A nanobody against a helical face of a bacterial Dabb family protein

The surface covered by this nanobody is an almost entirely helical patch on a bacterial Dabb family protein. Two helical stretches present glycines and aliphatic side chains, interspersed with polar and charged residues, and a loop adds a glutamine. All structures and binding effects described here are computed, and none has been measured.

Target sequence: MIQHVVVWKFKEGTEDLQNQFVEGLKGLVGQIDGIRSLHVGRNENPNETYDVSLVMEFDNMEDLSSYANDPRHLAVAKIAKENAEVRACVDFTI

Starting nanobody: EVQLVESGGGLVQPGGSLRLSCAASGFTFELYSMGWFRQAPGQEREFVALIAAVDDATDYSDSARGRFTISRDNAKNTVYLQMNSLKPEDTGVYFCAAILLKPSRRAEEYKYWGQGTQVTVSS

Structure prediction before any mutation:
């Protein structure tokens, strides 16, 4: 099982776009094959500086790659590409 | 604030044509599937046509198929319904609606709605 973990920091004043990004990612479940689980949300801890985190589960790296290249994912990801300042990602086996 | 604003309705003779427009704002338009629904007095909203987010796949009700064409322009945040060969039974208020990603024929699944535009087909 592959865990896909991503954290973003967004530009100031983008809270509405952050909400749209989170809802867009949730909307991919059931549409893109291979997503075993998806948890995504906005930061609730005022002592932390990053804005959005995503944890996904895939059977293998091939399924992760297929998700990453899916046009529906790319359309949602564009929100972050245009509005996030920092992205950090770790993909690991459990 | 999300807004959907329909226009292009009116009075037309049977066999005539109308082109409806729906201008959208307040959300990432290309991520939303768009639908047209209609409502005659005393009736529930009825599915007419949809166009999917991303791949622009379309679907139509049996009554619309072959006569109506849905299209979208992501650069203008606008969805259109070209209505040809109009019949008196097409009379009603036409609503534009938006749903995130996956389209639906079911009105209750759509999150955002316009105010509607009146279409009247009579001789």
């Amino acid at each position: 099982m592959i865990q896909h973990v991503v954290v973003w920091k967004f530009k100031e004043g983008t809270e509405d776009l952050q909400n749209q990004f989170v809802e867009g990612l949730k909307g991919l479940v059931g549409q893109i094959d291979g997503i075993r689980s998806l948890h995504v949300g906005r930061n609730e801890n005022p002592n932390e500086t990053y804005d959005v985190s995503l944890v996904m589960e895939f059977d293998n790296m091939e399924d992760l790659s297929s998700y990453a290249n899916d046009p529906r994912h790319l359309a949602v990801a564009k929100i972050a590409k245009e509005n996030a300042e920092v992205r950090a990602c770790v993909d690991f086996t459990i | 604030e999300v807004q959907l604003v329909e226009s292009g309705g009116g009075l037309v003779q049977p066999g005539g044509s109308l082109r409806l427009s729906c201008a959208a704002s307040g959300f990432t338009f290309e991520l939303y599937s768009m639908g047209w629904f209609r409502q005659a007095p005393g009736q529930e909203r009825e599915f007419v046509a949809l166009i999917a987010a991303v791949d622009d796949a379309t679907d139509y009700s049996d009554s619309a198929r072959g006569r109506f064409t849905i299209s979208r322009d992501n650069a203008k945040n606008t969805v259109y319904l070209q209505m040809n060969s109009l019949k008196p039974e097409d009379t009603g208020v036409y609503f534009c609606a938006a749903i995130l990603l996956k389209p639906s024929r079911r009105a209750e699944e759509y999150k955002y709605w316009g105010q509607g535009t009146q279409v009247t087909v009579s001789s």

Numbering runs sequentially along each chain and follows no antibody scheme. In the binder's CDR1, T28 hydrogen-bonds to target Q20, and L31 rests on target A75, V76 and I79. CDR2 places V54 against target P71 and R72. In CDR3, L100, L101 and K102 meet target E23, G27 and Q31, respectively. Each variant carries one mutation in the binder and is compared with the template, the best design so far.

1. L100H replaces the CDR3 leucine that lies against target E23. The predicted effect is strongly negative. No reliable pose emerges, but the flat, polar imidazole is probably a poor substitute for leucine against the aliphatic part of the glutamate.

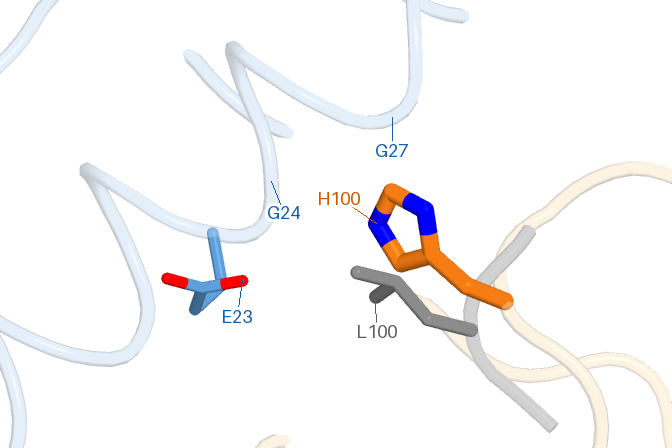
L100H, with the old side chain in gray, the new one in orange, and target E23, G24 and G27 in blue. Here and below, any dashes link polar atoms that lie close in one sampled model; the discussion ignores those that don't recur across predictions.

2. L101I alters the neighboring leucine, which sits on target G27. The effect is negative, and the binder's placement becomes uncertain. A glycine leaves the helix backbone exposed, so a close fit there may depend on where the side chain branches.

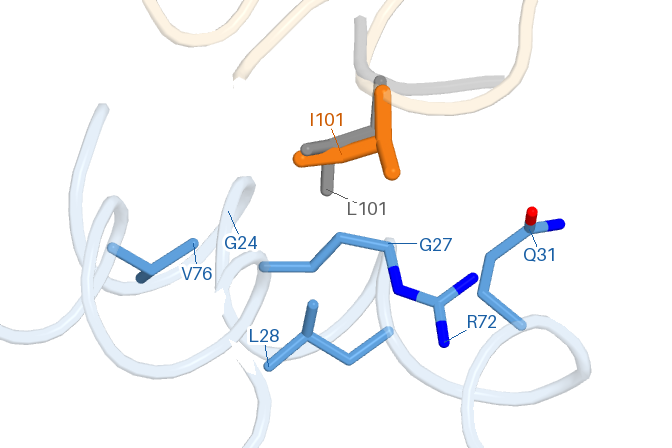
L101I near target G24, G27, L28 and V76.

3. T28H changes the CDR1 threonine whose hydrogen bonds to target Q20 include one through the backbone. The prediction is negative. The complex is too uncertain for contacts to be read, though the ring may be too bulky for this close approach.

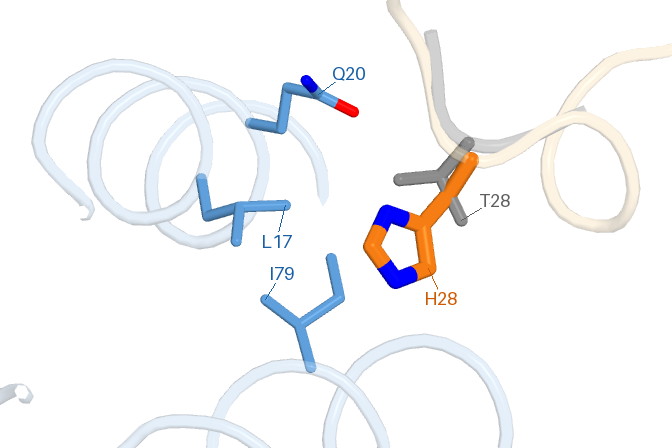
T28H with target L17, Q20 and I79.

4. D56G removes a CDR2 carboxylate that has no lasting contact with the target. The effect is neutral, and the template keeps D56. Glycine makes no regular contact either, which suggests that this side chain contributes little to the interface.

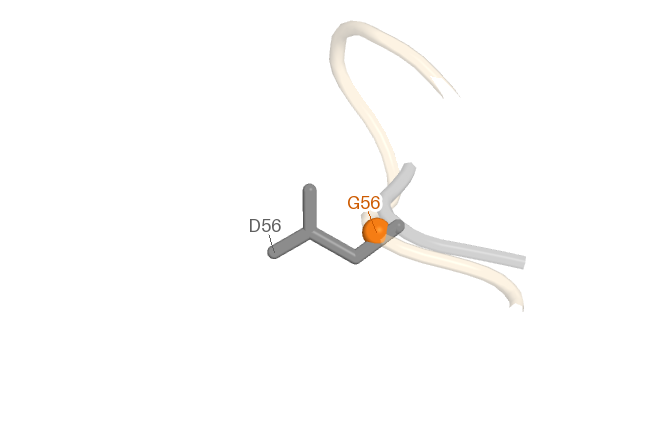
D56G, with no target residue near enough to draw.

5. V54Q puts glutamine in place of the valine nestled against target P71 and R72. A large negative effect follows, with no dependable binding geometry. The proline ring and the arginine's carbon chain plausibly suit a compact nonpolar partner better than a longer amide.

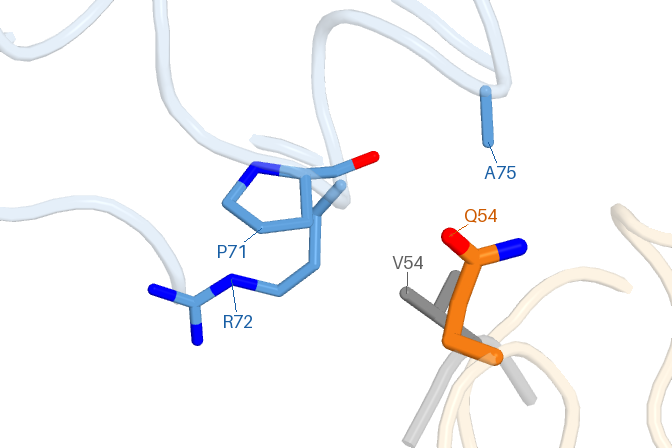
V54Q beside target P71, R72 and A75.

6. K102L exchanges the CDR3 lysine that leans on target Q31. The result is strongly negative. The binder cannot be placed with confidence; perhaps this polar edge of the site needs lysine's flexibility or charge.

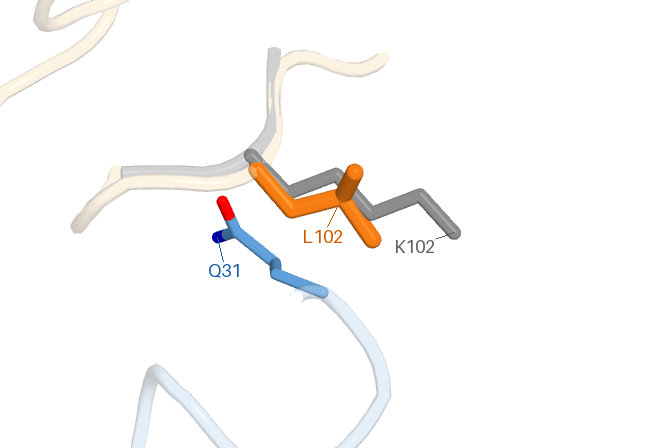
K102L next to target Q31.

7. L100K introduces a positive charge where leucine contacts target E23. Its predicted effect is sharply negative, and no credible pose supports a salt bridge. Taken with L100H, this suggests that nonpolar packing matters more here than matching the glutamate's charge.

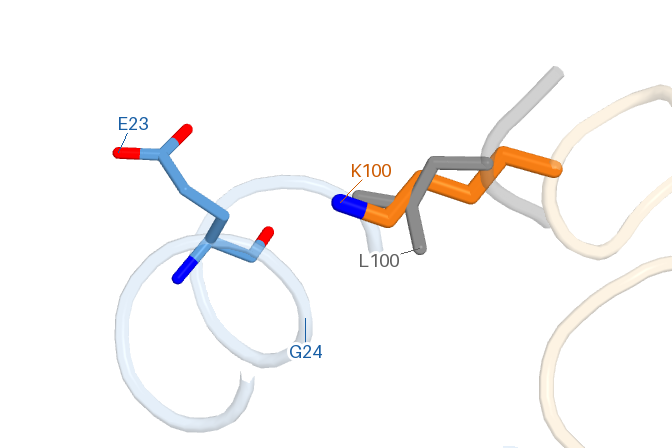
L100K with target E23 and G24.

8. L101T substitutes a small polar residue for the leucine over target G27. The effect is strongly negative, leaving the docking unresolved. Threonine branches at the beta carbon as isoleucine does, but also gives up nonpolar surface, which may explain the greater loss.

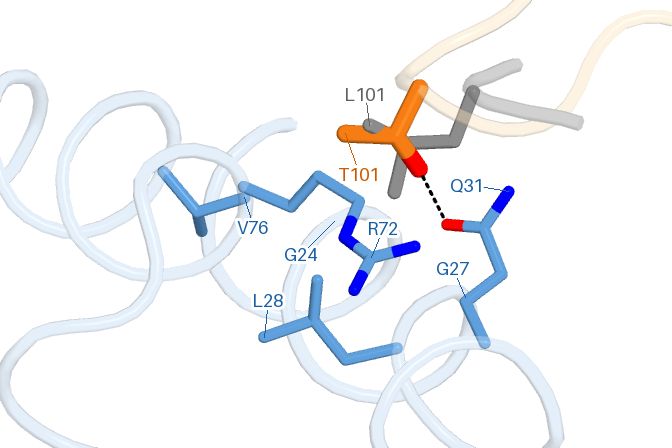
L101T among target G24, G27, L28 and V76.

9. P103A replaces a CDR3 proline that makes no consistent target contact. The predicted effect is positive, and P103A enters the template. Alanine also stays clear of the target, so contacts do not explain the gain. Releasing proline's backbone constraint might let the loop settle more favorably.

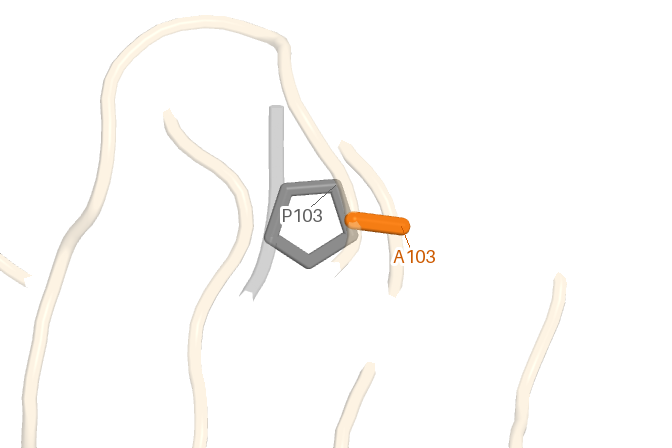
P103A, with no target residue within drawing range.

10. L31M lengthens the CDR1 leucine, which in this template touches target A75 and V76. The effect is negative. Methionine keeps both contacts and reaches target I79, while binder E30 gains a salt bridge to target K78. The added contacts do not account for the loss, which may reflect the cost of ordering a flexible side chain.

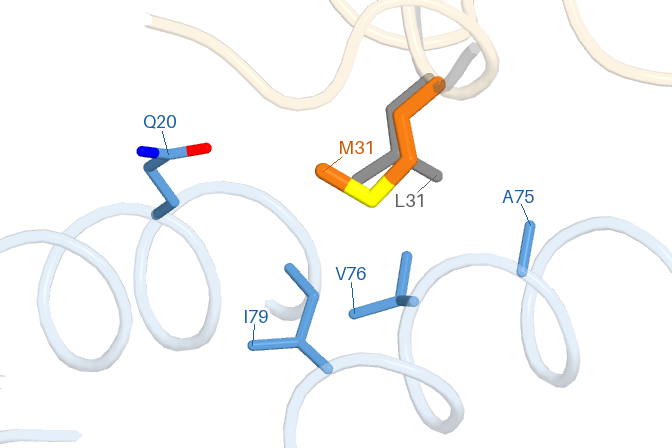
L31M with target Q20, A75, V76 and I79.

11. L31I moves the branch point of that same leucine on target A75 and V76. Here the prediction is positive, and the mutation is carried forward. Isoleucine retains both partners, and binder T28 now meets target I79. A stiffer, beta-branched residue may seat CDR1 more snugly than leucine or methionine.

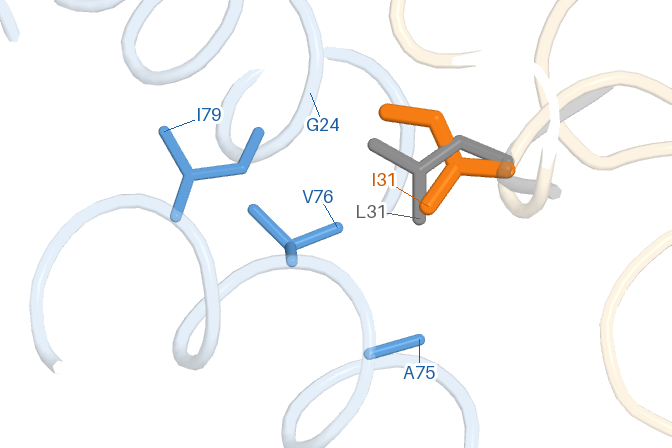
L31I with target G24, A75, V76 and I79.

12. K102F places an aromatic ring where lysine now only grazes target Q31. The effect is large and negative, with no trustworthy pose. So light a contact hardly explains this, but the losses with both leucine and phenylalanine suggest a position that favors a polar, solvated side chain.

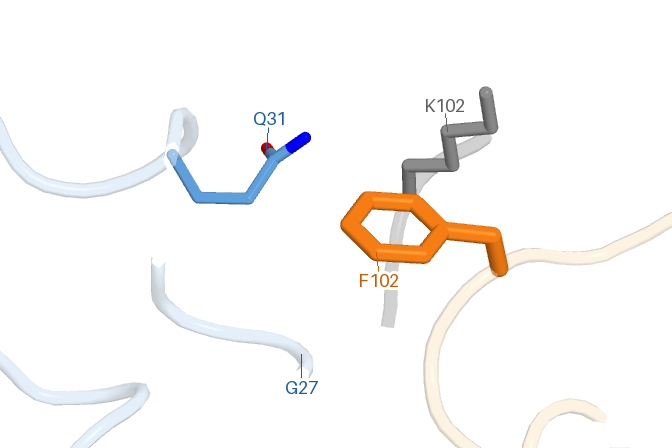
K102F near target G27 and Q31.

13. L101E swaps in glutamate for the leucine now covering target G27 and L28. The prediction is strongly negative, and no clear binding mode remains. Burying a carboxylate against this nonpolar patch would probably cost hydration with little in return.

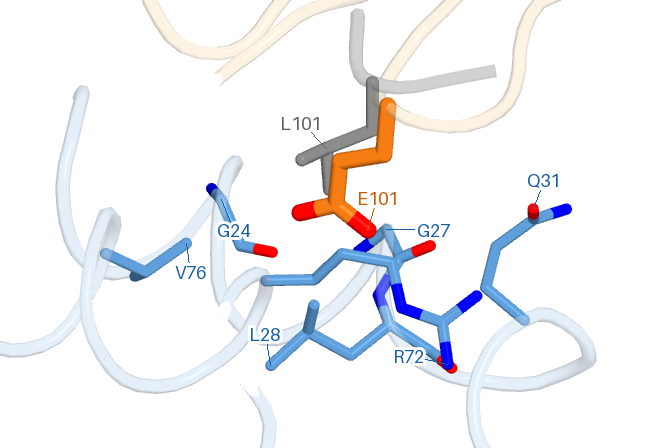
L101E near target G27, L28, Q31 and R72.

14. T28V turns a hydroxyl into a methyl group on the residue that hydrogen-bonds to target Q20 and touches target I79. The effect is positive, so V28 joins the template. The backbone hydrogen bond survives, the other is lost, and valine lies against both target residues. Unlike histidine, valine preserves threonine's shape, and its packing apparently outweighs the lost bond.

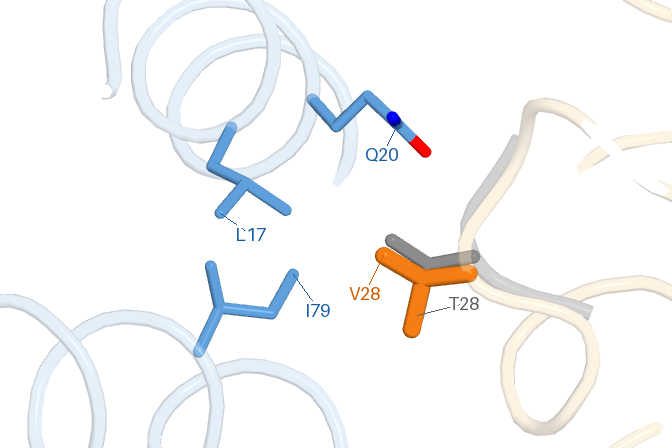
T28V beside target L17, Q20 and I79.

15. F27G strips the side chain from a CDR1 phenylalanine that just brushes target Q20. A strongly negative effect is predicted. Glycine keeps the same faint contact, so the cause probably lies within the binder, where the ring may support the loop's shape.

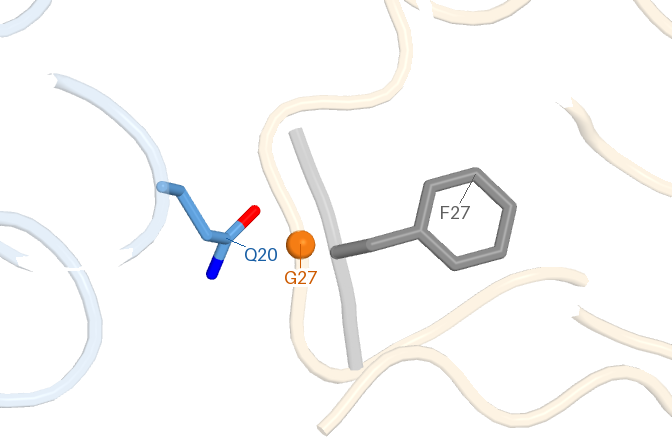
F27G with target Q20.

16. F27L trades that phenylalanine, in glancing contact with target Q20, for an aliphatic residue. The effect is essentially neutral, and F27 stays. The contact is unchanged. Set beside F27G, this suggests that hydrophobic bulk matters here more than aromaticity.

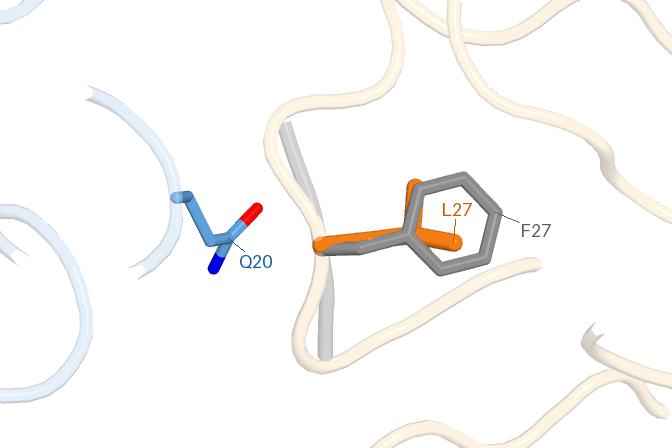
F27L with target Q20.

17. I31W brings tryptophan to the position resting on target A75 and V76. The predicted effect is heavily negative. Without a convincing pose the reason is uncertain, but the indole likely exceeds the space that isoleucine fills.

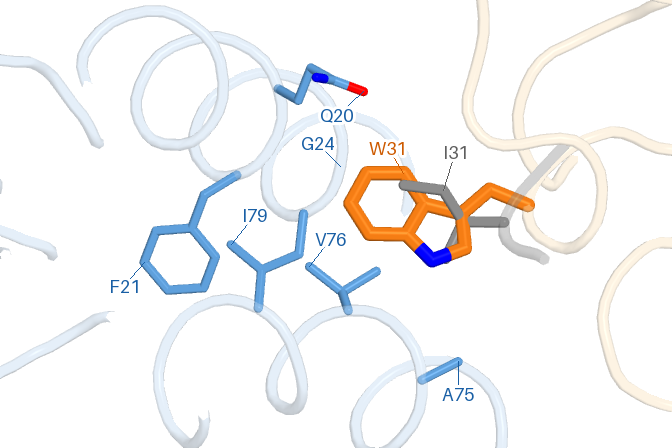
I31W among target F21, G24, A75, V76 and I79.

18. G26D adds an acidic side chain to a CDR1 glycine that skims target D16 and Q20. The outcome is negative. Only the light touch on target Q20 remains. Repulsion from target D16 is one possible cause, and the loss of glycine's backbone freedom is another.

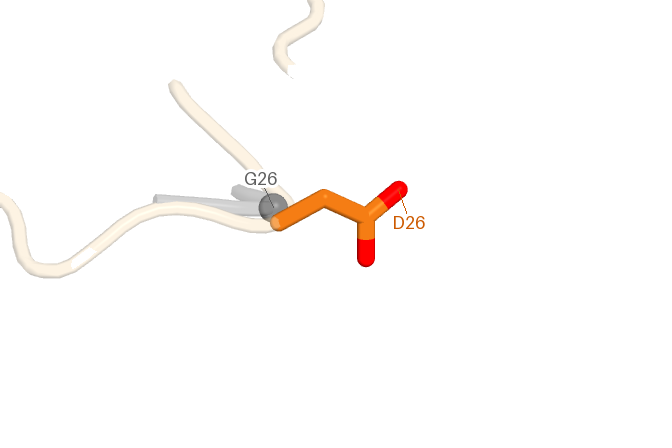
G26D, with no target residue close enough to show.

The best design of the series is P103A+L31I+T28V. Relative to the start, the combined predicted effect is strongly positive, although the modelled interface is only moderately confident.

Final sequence: EVQLVESGGGLVQPGGSLRLSCAASGFVFEIYSMGWFRQAPGQEREFVALIAAVDDATDYSDSARGRFTISRDNAKNTVYLQMNSLKPEDTGVYFCAAILLKASRRAEEYKYWGQGTQVTVSS

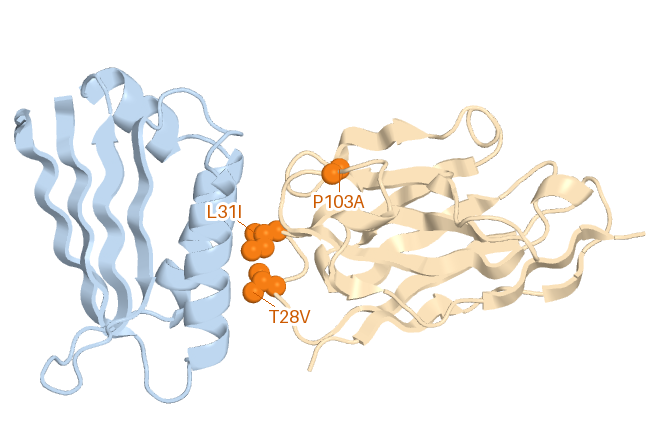
The final complex, with the target in pale blue, the binder in pale orange, and the side chains of P103A+L31I+T28V as orange spheres.

The predictions favor a binder that covers these helices with closely fitted aliphatic side chains. In CDR1, that means V28 against target Q20 and I79, with its backbone hydrogen bond intact, and I31 on target A75 and V76. CDR2 supplies the compact V54 at target P71 and R72. In CDR3, L100 covers target E23 and G24, and L101 covers target G27 and L28, where even isoleucine falls short. Binder E30 adds a modelled salt bridge to target K78, though no variant tests its worth.

Around these contacts, the predictions favor glycine at binder position 26, a sizeable hydrophobic residue at 27, lysine over hydrophobic residues at 102, and alanine over proline at 103. They argue against bulky rings at binder positions 28 and 31, and against polar or charged side chains at 54, 100 and 101, even where the target offers an opposite charge nearby.